# Mutating a minibinder against Staphylococcus SecB

An exposed β-strand poses a particular chemical problem. Its backbone offers hydrogen bonds to almost any extended partner, so recognition also depends on side chains that suit the surrounding charged, polar and hydrophobic groups. This site on the protein-export chaperone SecB from Staphylococcus presented such a strand, bordered by helical and loop residues. All structures and outcomes here were predicted by computation, not measured.

Target sequence: MASIREDVQFSNPTISESSFKINENFDSENFEGFGDIKLNLKKYYYEENNEIDNNNNNNGSALLSLEIIIGDIDWKYPFMFKVEIESFFEWENFKGTDIDKFLEINGAAILYSYSRAHISHITNTSKYPSFDLPFYNFTDNDYQ

Starting binder sequence: GKSIREEEITIYIRIFRKWDEEEGKYYYEIYVTRENEKGIWMWLFKVDDLGNIILPEMIYVLSQ

The 64-residue minibinder began with its first strand paired along the target backbone from F34 to Y45. Each trial mutated the best binder so far, called the reference, which was replaced only when a variant ranked higher.

## Trial 1: E7→I

E7→I scored far below the starting design. The glutamate had paired with the backbone of target K43, formed a salt bridge to its side chain and rested against Y45, though it lay near the like-charged D100. The mutant could not be placed reliably on the target, so blaming the lost salt bridge would be a guess.

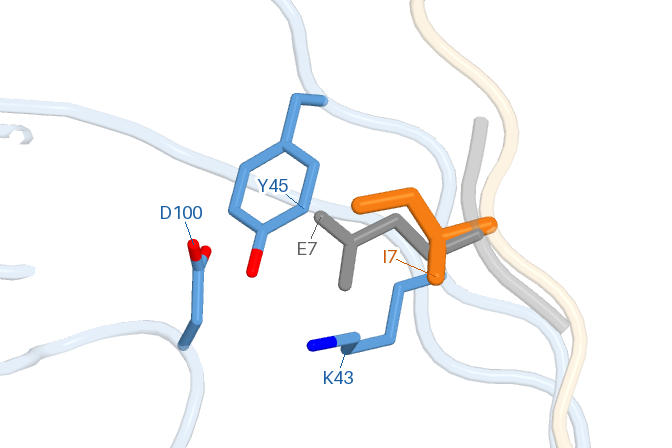
E7→I near target K43, Y45 and D100, with the old side chain gray, the new one orange and target residues blue. In every panel, a dashed line is a polar contact in that particular model; the text counts only contacts that most of the models share.

## Trial 2: F16→M

F16→M ranked level with the reference. The phenylalanine, on the first strand, had no persistent contact, and methionine only grazed target G33 and F34. Binder I15 and Y28 stopped packing against target F34 at no evident cost.

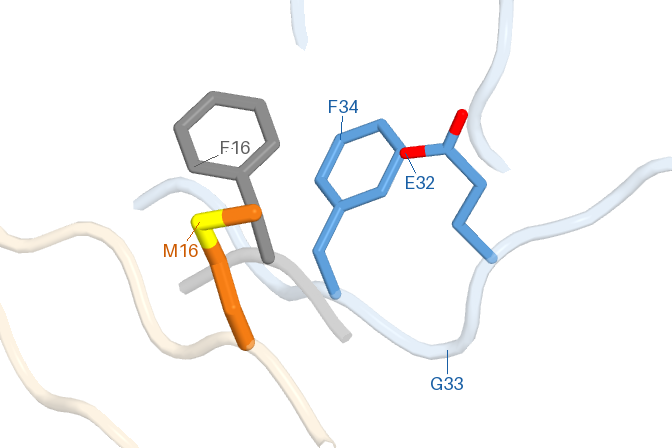
F16→M beside target E32, G33 and F34.

## Trial 3: I4→P

With I4→P, the design ranked lower. Isoleucine had made a backbone hydrogen bond with target Y45 and lain against Y45 and Y46, whereas proline kept no lasting contact. Binder S3 also left target Y44 and Y46, and binder R5 lost its salt bridge to E48. Proline lacks an amide hydrogen and restricts the backbone, which probably frayed this end of the strand.

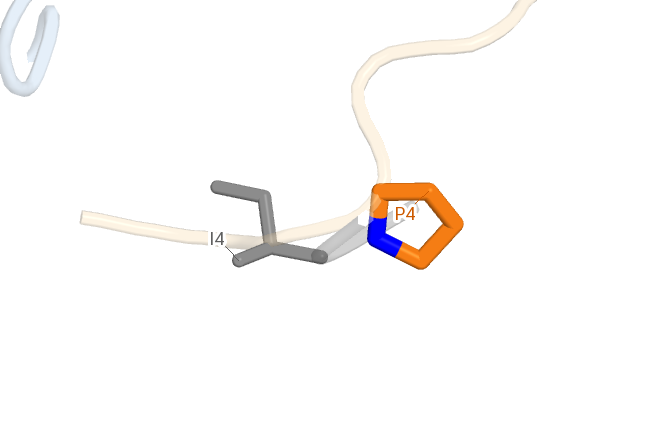
I4→P with the old binder overlaid on the new pose and no target residue near enough to draw.

## Trial 4: S3→P + Y12→H

S3→P + Y12→H scored above the reference and replaced it. In the loop before the first strand, proline kept serine's contacts with target Y44 and Y46. Histidine stayed against target K38 and added packing and a hydrogen bond to D36. Elsewhere, binder I11 reached target F138, while some packing on target K38 and F34 disappeared. A stiffer loop or the new polar contact may have helped, but the trial could not separate them.

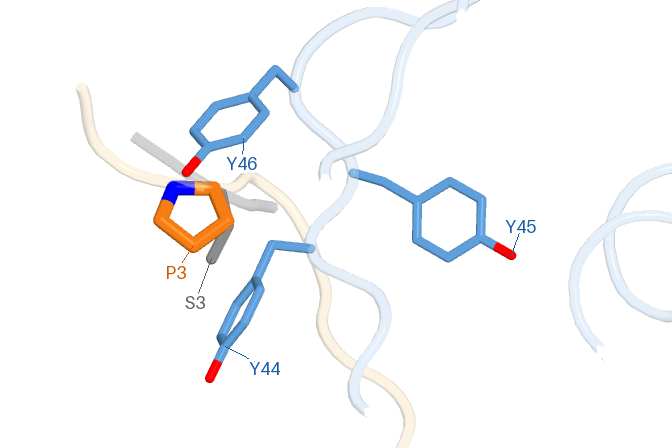
S3→P beside target Y44, Y45 and Y46.

## Trial 5: E6→V

E6→V left the ranking essentially unchanged. Both side chains leaned on target Y44, suggesting that this contact needed no charge.

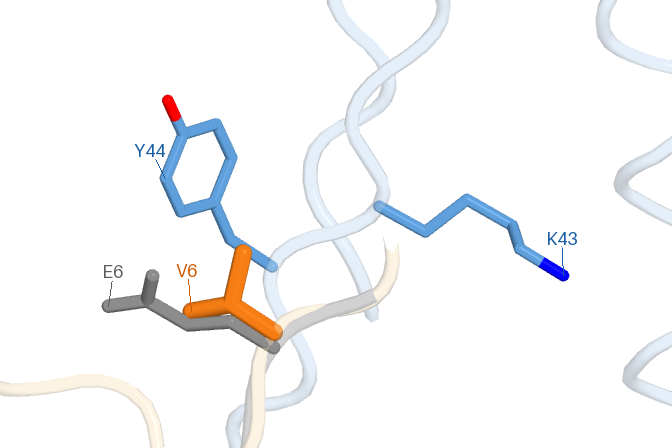
E6→V near target K43 and Y44.

## Trial 6: I11→W

I11→W ranked higher and was carried forward. In the middle of the paired strand, tryptophan preserved the backbone hydrogen bond to target L39 and the packing against L39 and F138. It gave up target Y136 but reached L41 and E104. The broad indole plausibly filled the space between the target's strand and helix better than isoleucine did.

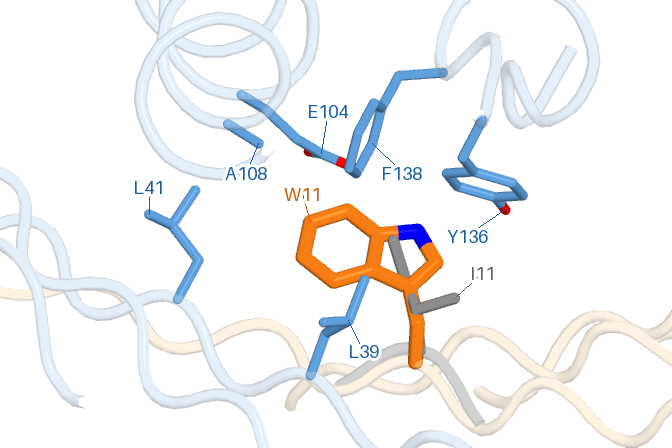
I11→W among target L39, L41, E104, A108, Y136 and F138.

## Trial 7: T10→N

T10→N scored about the same as the reference. Asparagine, another small polar residue, maintained the hydrogen bond to target N40 and added packing there without apparent benefit.

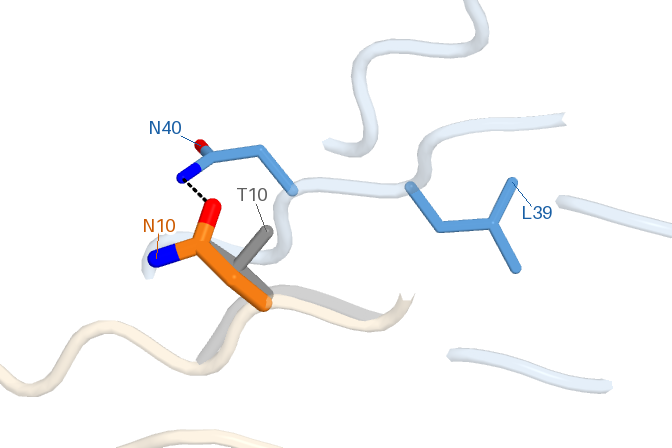
T10→N next to target L39 and N40.

## Trial 8: R34→Y

The ranking held steady with R34→Y. From the binder's second strand, arginine had formed a salt bridge with target E104 and touched Y143. Tyrosine hydrogen-bonded to E104 and lay against E104, N141 and Y143, apparently a fair exchange for the ion pair.

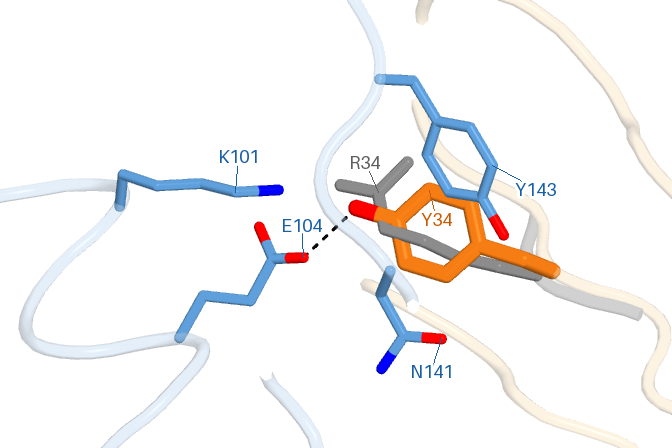
R34→Y with target K101, E104, N141 and Y143.

## Trial 9: H12→Y

The reversion H12→Y scored on a par with the reference. The hydrogen bond to target D36 vanished, while contact with K38 remained and binder T10 regained its own. Histidine was therefore dispensable in this background, although it stayed in the reference.

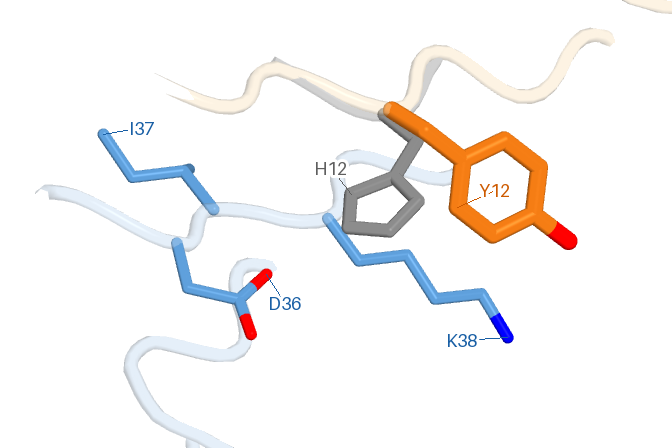
H12→Y beside target D36, I37 and K38.

## Trial 10: T10→L

T10→L ranked neither higher nor lower. Leucine replaced the hydrogen bond to target N40 with simple packing, so this position seemed to accept polar and nonpolar side chains alike.

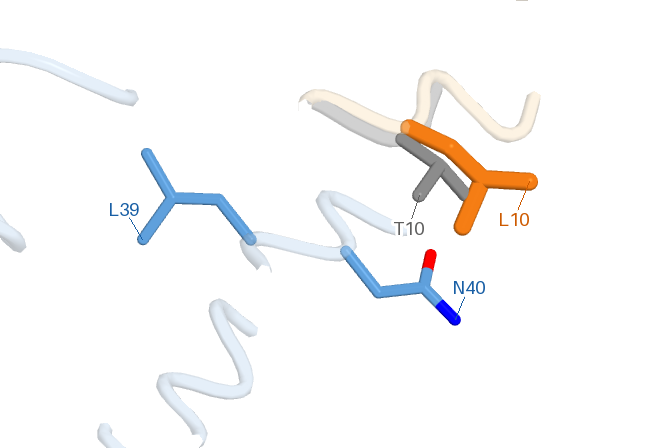
T10→L next to target L39 and N40.

## Trial 11: E7→I + W41→K

Together, E7→I + W41→K scored level with the reference. Isoleucine lost the salt bridge to target K43 but retained the backbone pairing and the packing on K43 and Y45. On the binder's third strand, lysine traded tryptophan's contact with target Y143 for a salt bridge to D142. Given how poorly E7→I had fared in trial 1, either the lysine compensated or the mutations adopted since had made the interface more tolerant.

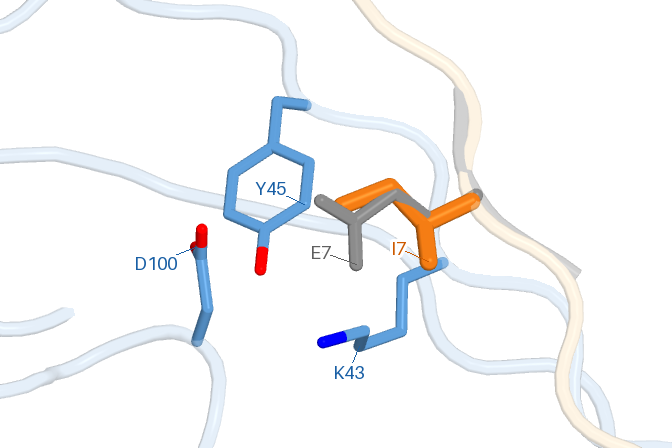
E7→I near target K43, Y45 and D100.

## Trial 12: I4→K

I4→K made no appreciable difference to the ranking. Lysine's packing narrowed to target Y46, but the backbone hydrogen bond with Y45 survived. Set beside the proline result, this suggested that strand pairing mattered more here than a hydrophobic side chain.

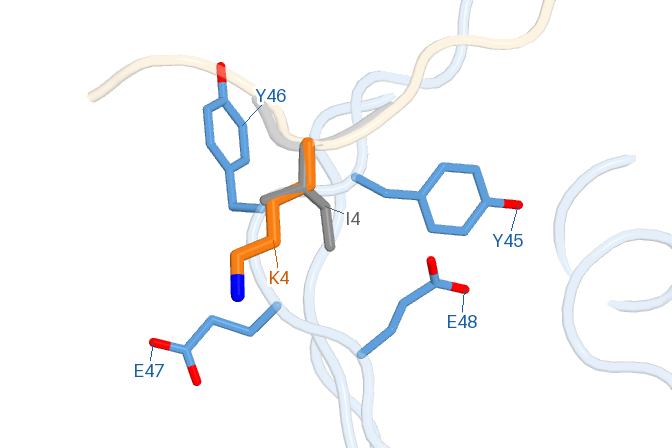
I4→K alongside target Y45, Y46, E47 and E48.

## Trial 13: F16→Y

F16→Y scored much like the reference. Either ring merely brushed target F34, and the added hydroxyl found no partner on the target.

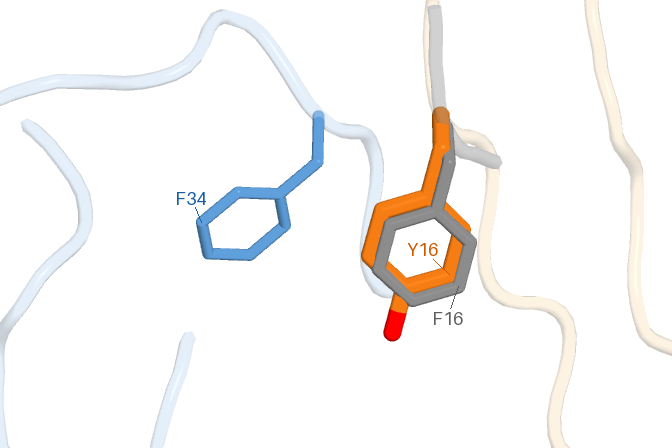
F16→Y near target F34.

## Trial 14: E7→Q

With E7→Q, the design ranked about the same. Glutamine kept the backbone pairing and exchanged the salt bridge for hydrogen bonds to target K43, Y45 and D100. Those bonds, with relief of the repulsion from D100, may have offset the lost attraction to K43.

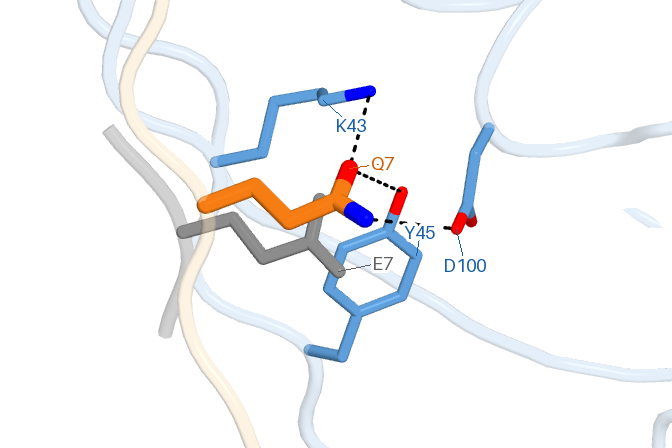
E7→Q among target K43, Y45 and D100.

## Trial 15: R34→H

R34→H scored below the reference. Histidine hydrogen-bonded to target E104 but no longer touched Y143, and binder T10 lost its hydrogen bond to target N40. Since neutral tyrosine had been tolerated, shorter reach seemed a likelier cause than loss of charge alone.

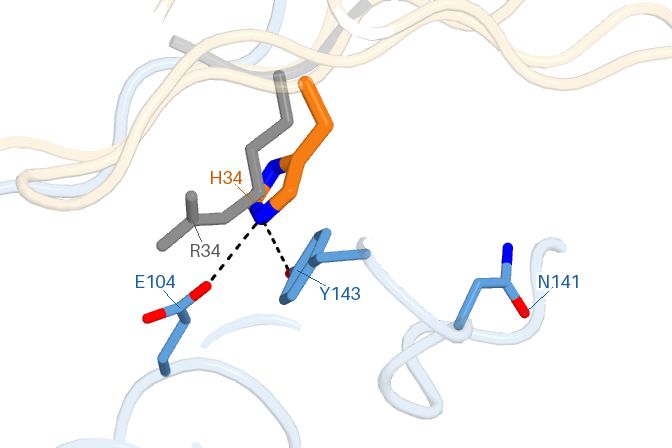
R34→H with target E104, N141 and Y143.

## Trial 16: P56→K

P56→K ranked higher and became the reference. Proline, on the fourth strand, had made no sustained contact, whereas lysine hydrogen-bonded to target N141. Nearby packing shifted: binder W11 moved from target F138 to T139, binder I13 from Y136 to L39, and binder I30 gained F138 while binder V32 lost Y136. The benefit could have come from the new bond, from freeing a strand of proline, or from this repacking.

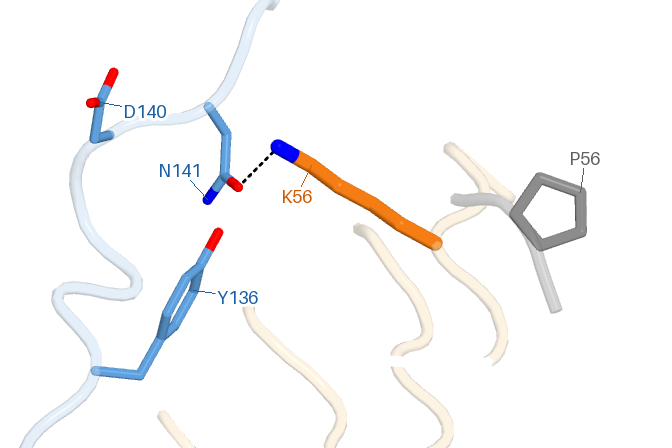
P56→K near target Y136, D140 and N141.

## Trial 17: I4→E + W11→I

I4→E + W11→I ranked lower than the reference. Glutamate kept the pairing with target Y45 and hydrogen-bonded to the backbone of E47 and E48, but brought its charge close to that of E48. Isoleucine at position 11 touched target Y136 while losing L41, E104 and T139. Repulsion, poorer packing or both could have been responsible.

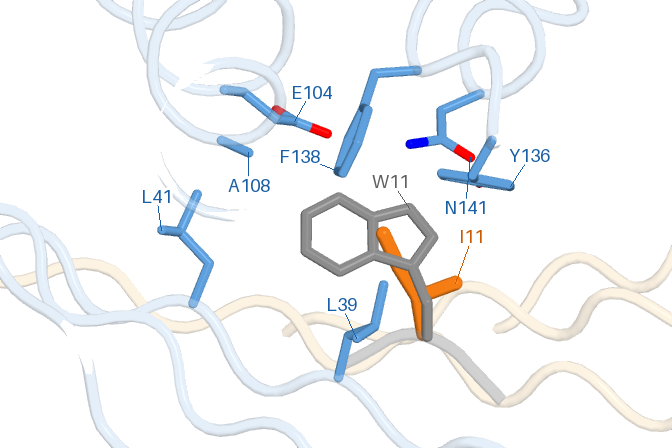
W11→I among target L39, L41, E104, A108, Y136, F138 and N141.

## Trial 18: W11→I

W11→I alone scored below the reference, showing that the preceding drop did not require I4→E. Backbone pairing with target L39 persisted, but contacts with L41, E104 and T139 gave way to Y136 and F138, and binder I30 and V32 lost their hold on F138. This supported the inference that tryptophan's bulk suited the site.

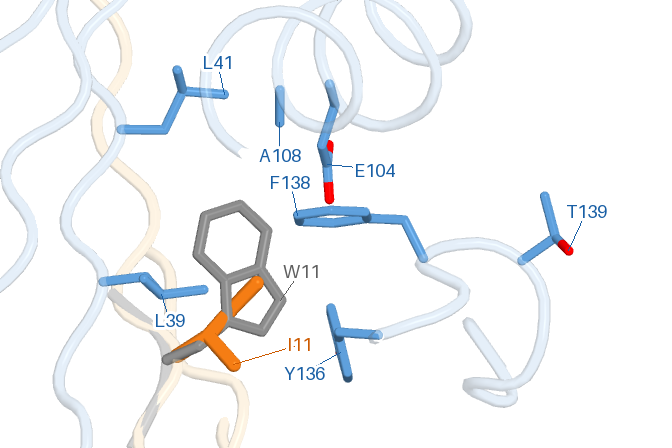
W11→I among target L39, L41, E104, A108, Y136, F138 and T139.

## Trial 19: E6→V

Repeated on the current reference, E6→V again scored about even. Valine rested against target Y44 as glutamate had, and the few contact changes around target D142 and Y143 brought no net gain.

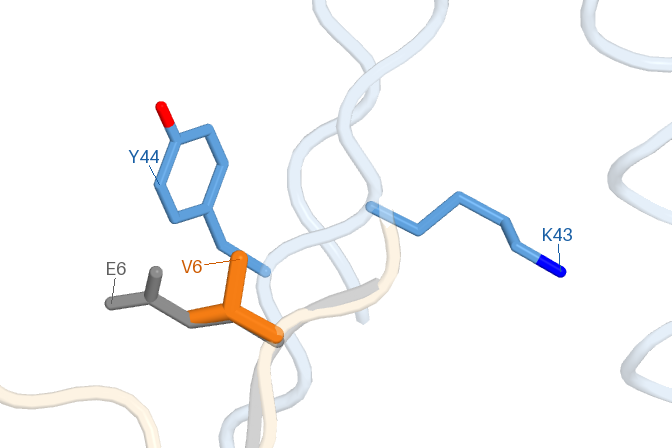
E6→V beside target K43 and Y44.

## The final design

The best design carried S3→P + I11→W + Y12→H + P56→K. It ranked far higher than the start, and its interface was predicted with confidence.

Final binder sequence: GKPIREEEITWHIRIFRKWDEEEGKYYYEIYVTRENEKGIWMWLFKVDDLGNIILKEMIYVLSQ

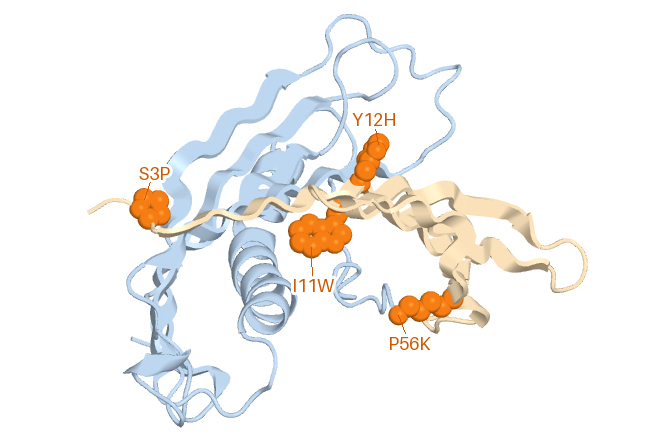
The final complex, with the target pale blue, the binder pale orange and side chains that differ from the start as orange spheres.

## What this target wants from a binder

The predictions favored a long binder strand paired with the target backbone from G35 to Y45, with a large aromatic side chain at position 11 reaching target L39, L41 and E104. Tryptophan there had the firmest support, having been tested in both directions. Binder position 34 suited a residue long enough to span target E104 and Y143, either arginine or tyrosine. At position 56, lysine reaching target N141 was preferred to proline. Binder I13, I30, V32 and F45 covered target F138 in the final model, though none was varied.

Binder positions 6, 10, 12 and 16 tolerated the alternatives tried, and position 7 accepted glutamate or glutamine beside target K43. The predictions argued against shrinking position 11 to isoleucine, shortening position 34 to histidine and, at least in the starting background, placing isoleucine at position 7. Proline was acceptable in the loop at position 3 but disfavored at position 4, where backbone pairing began.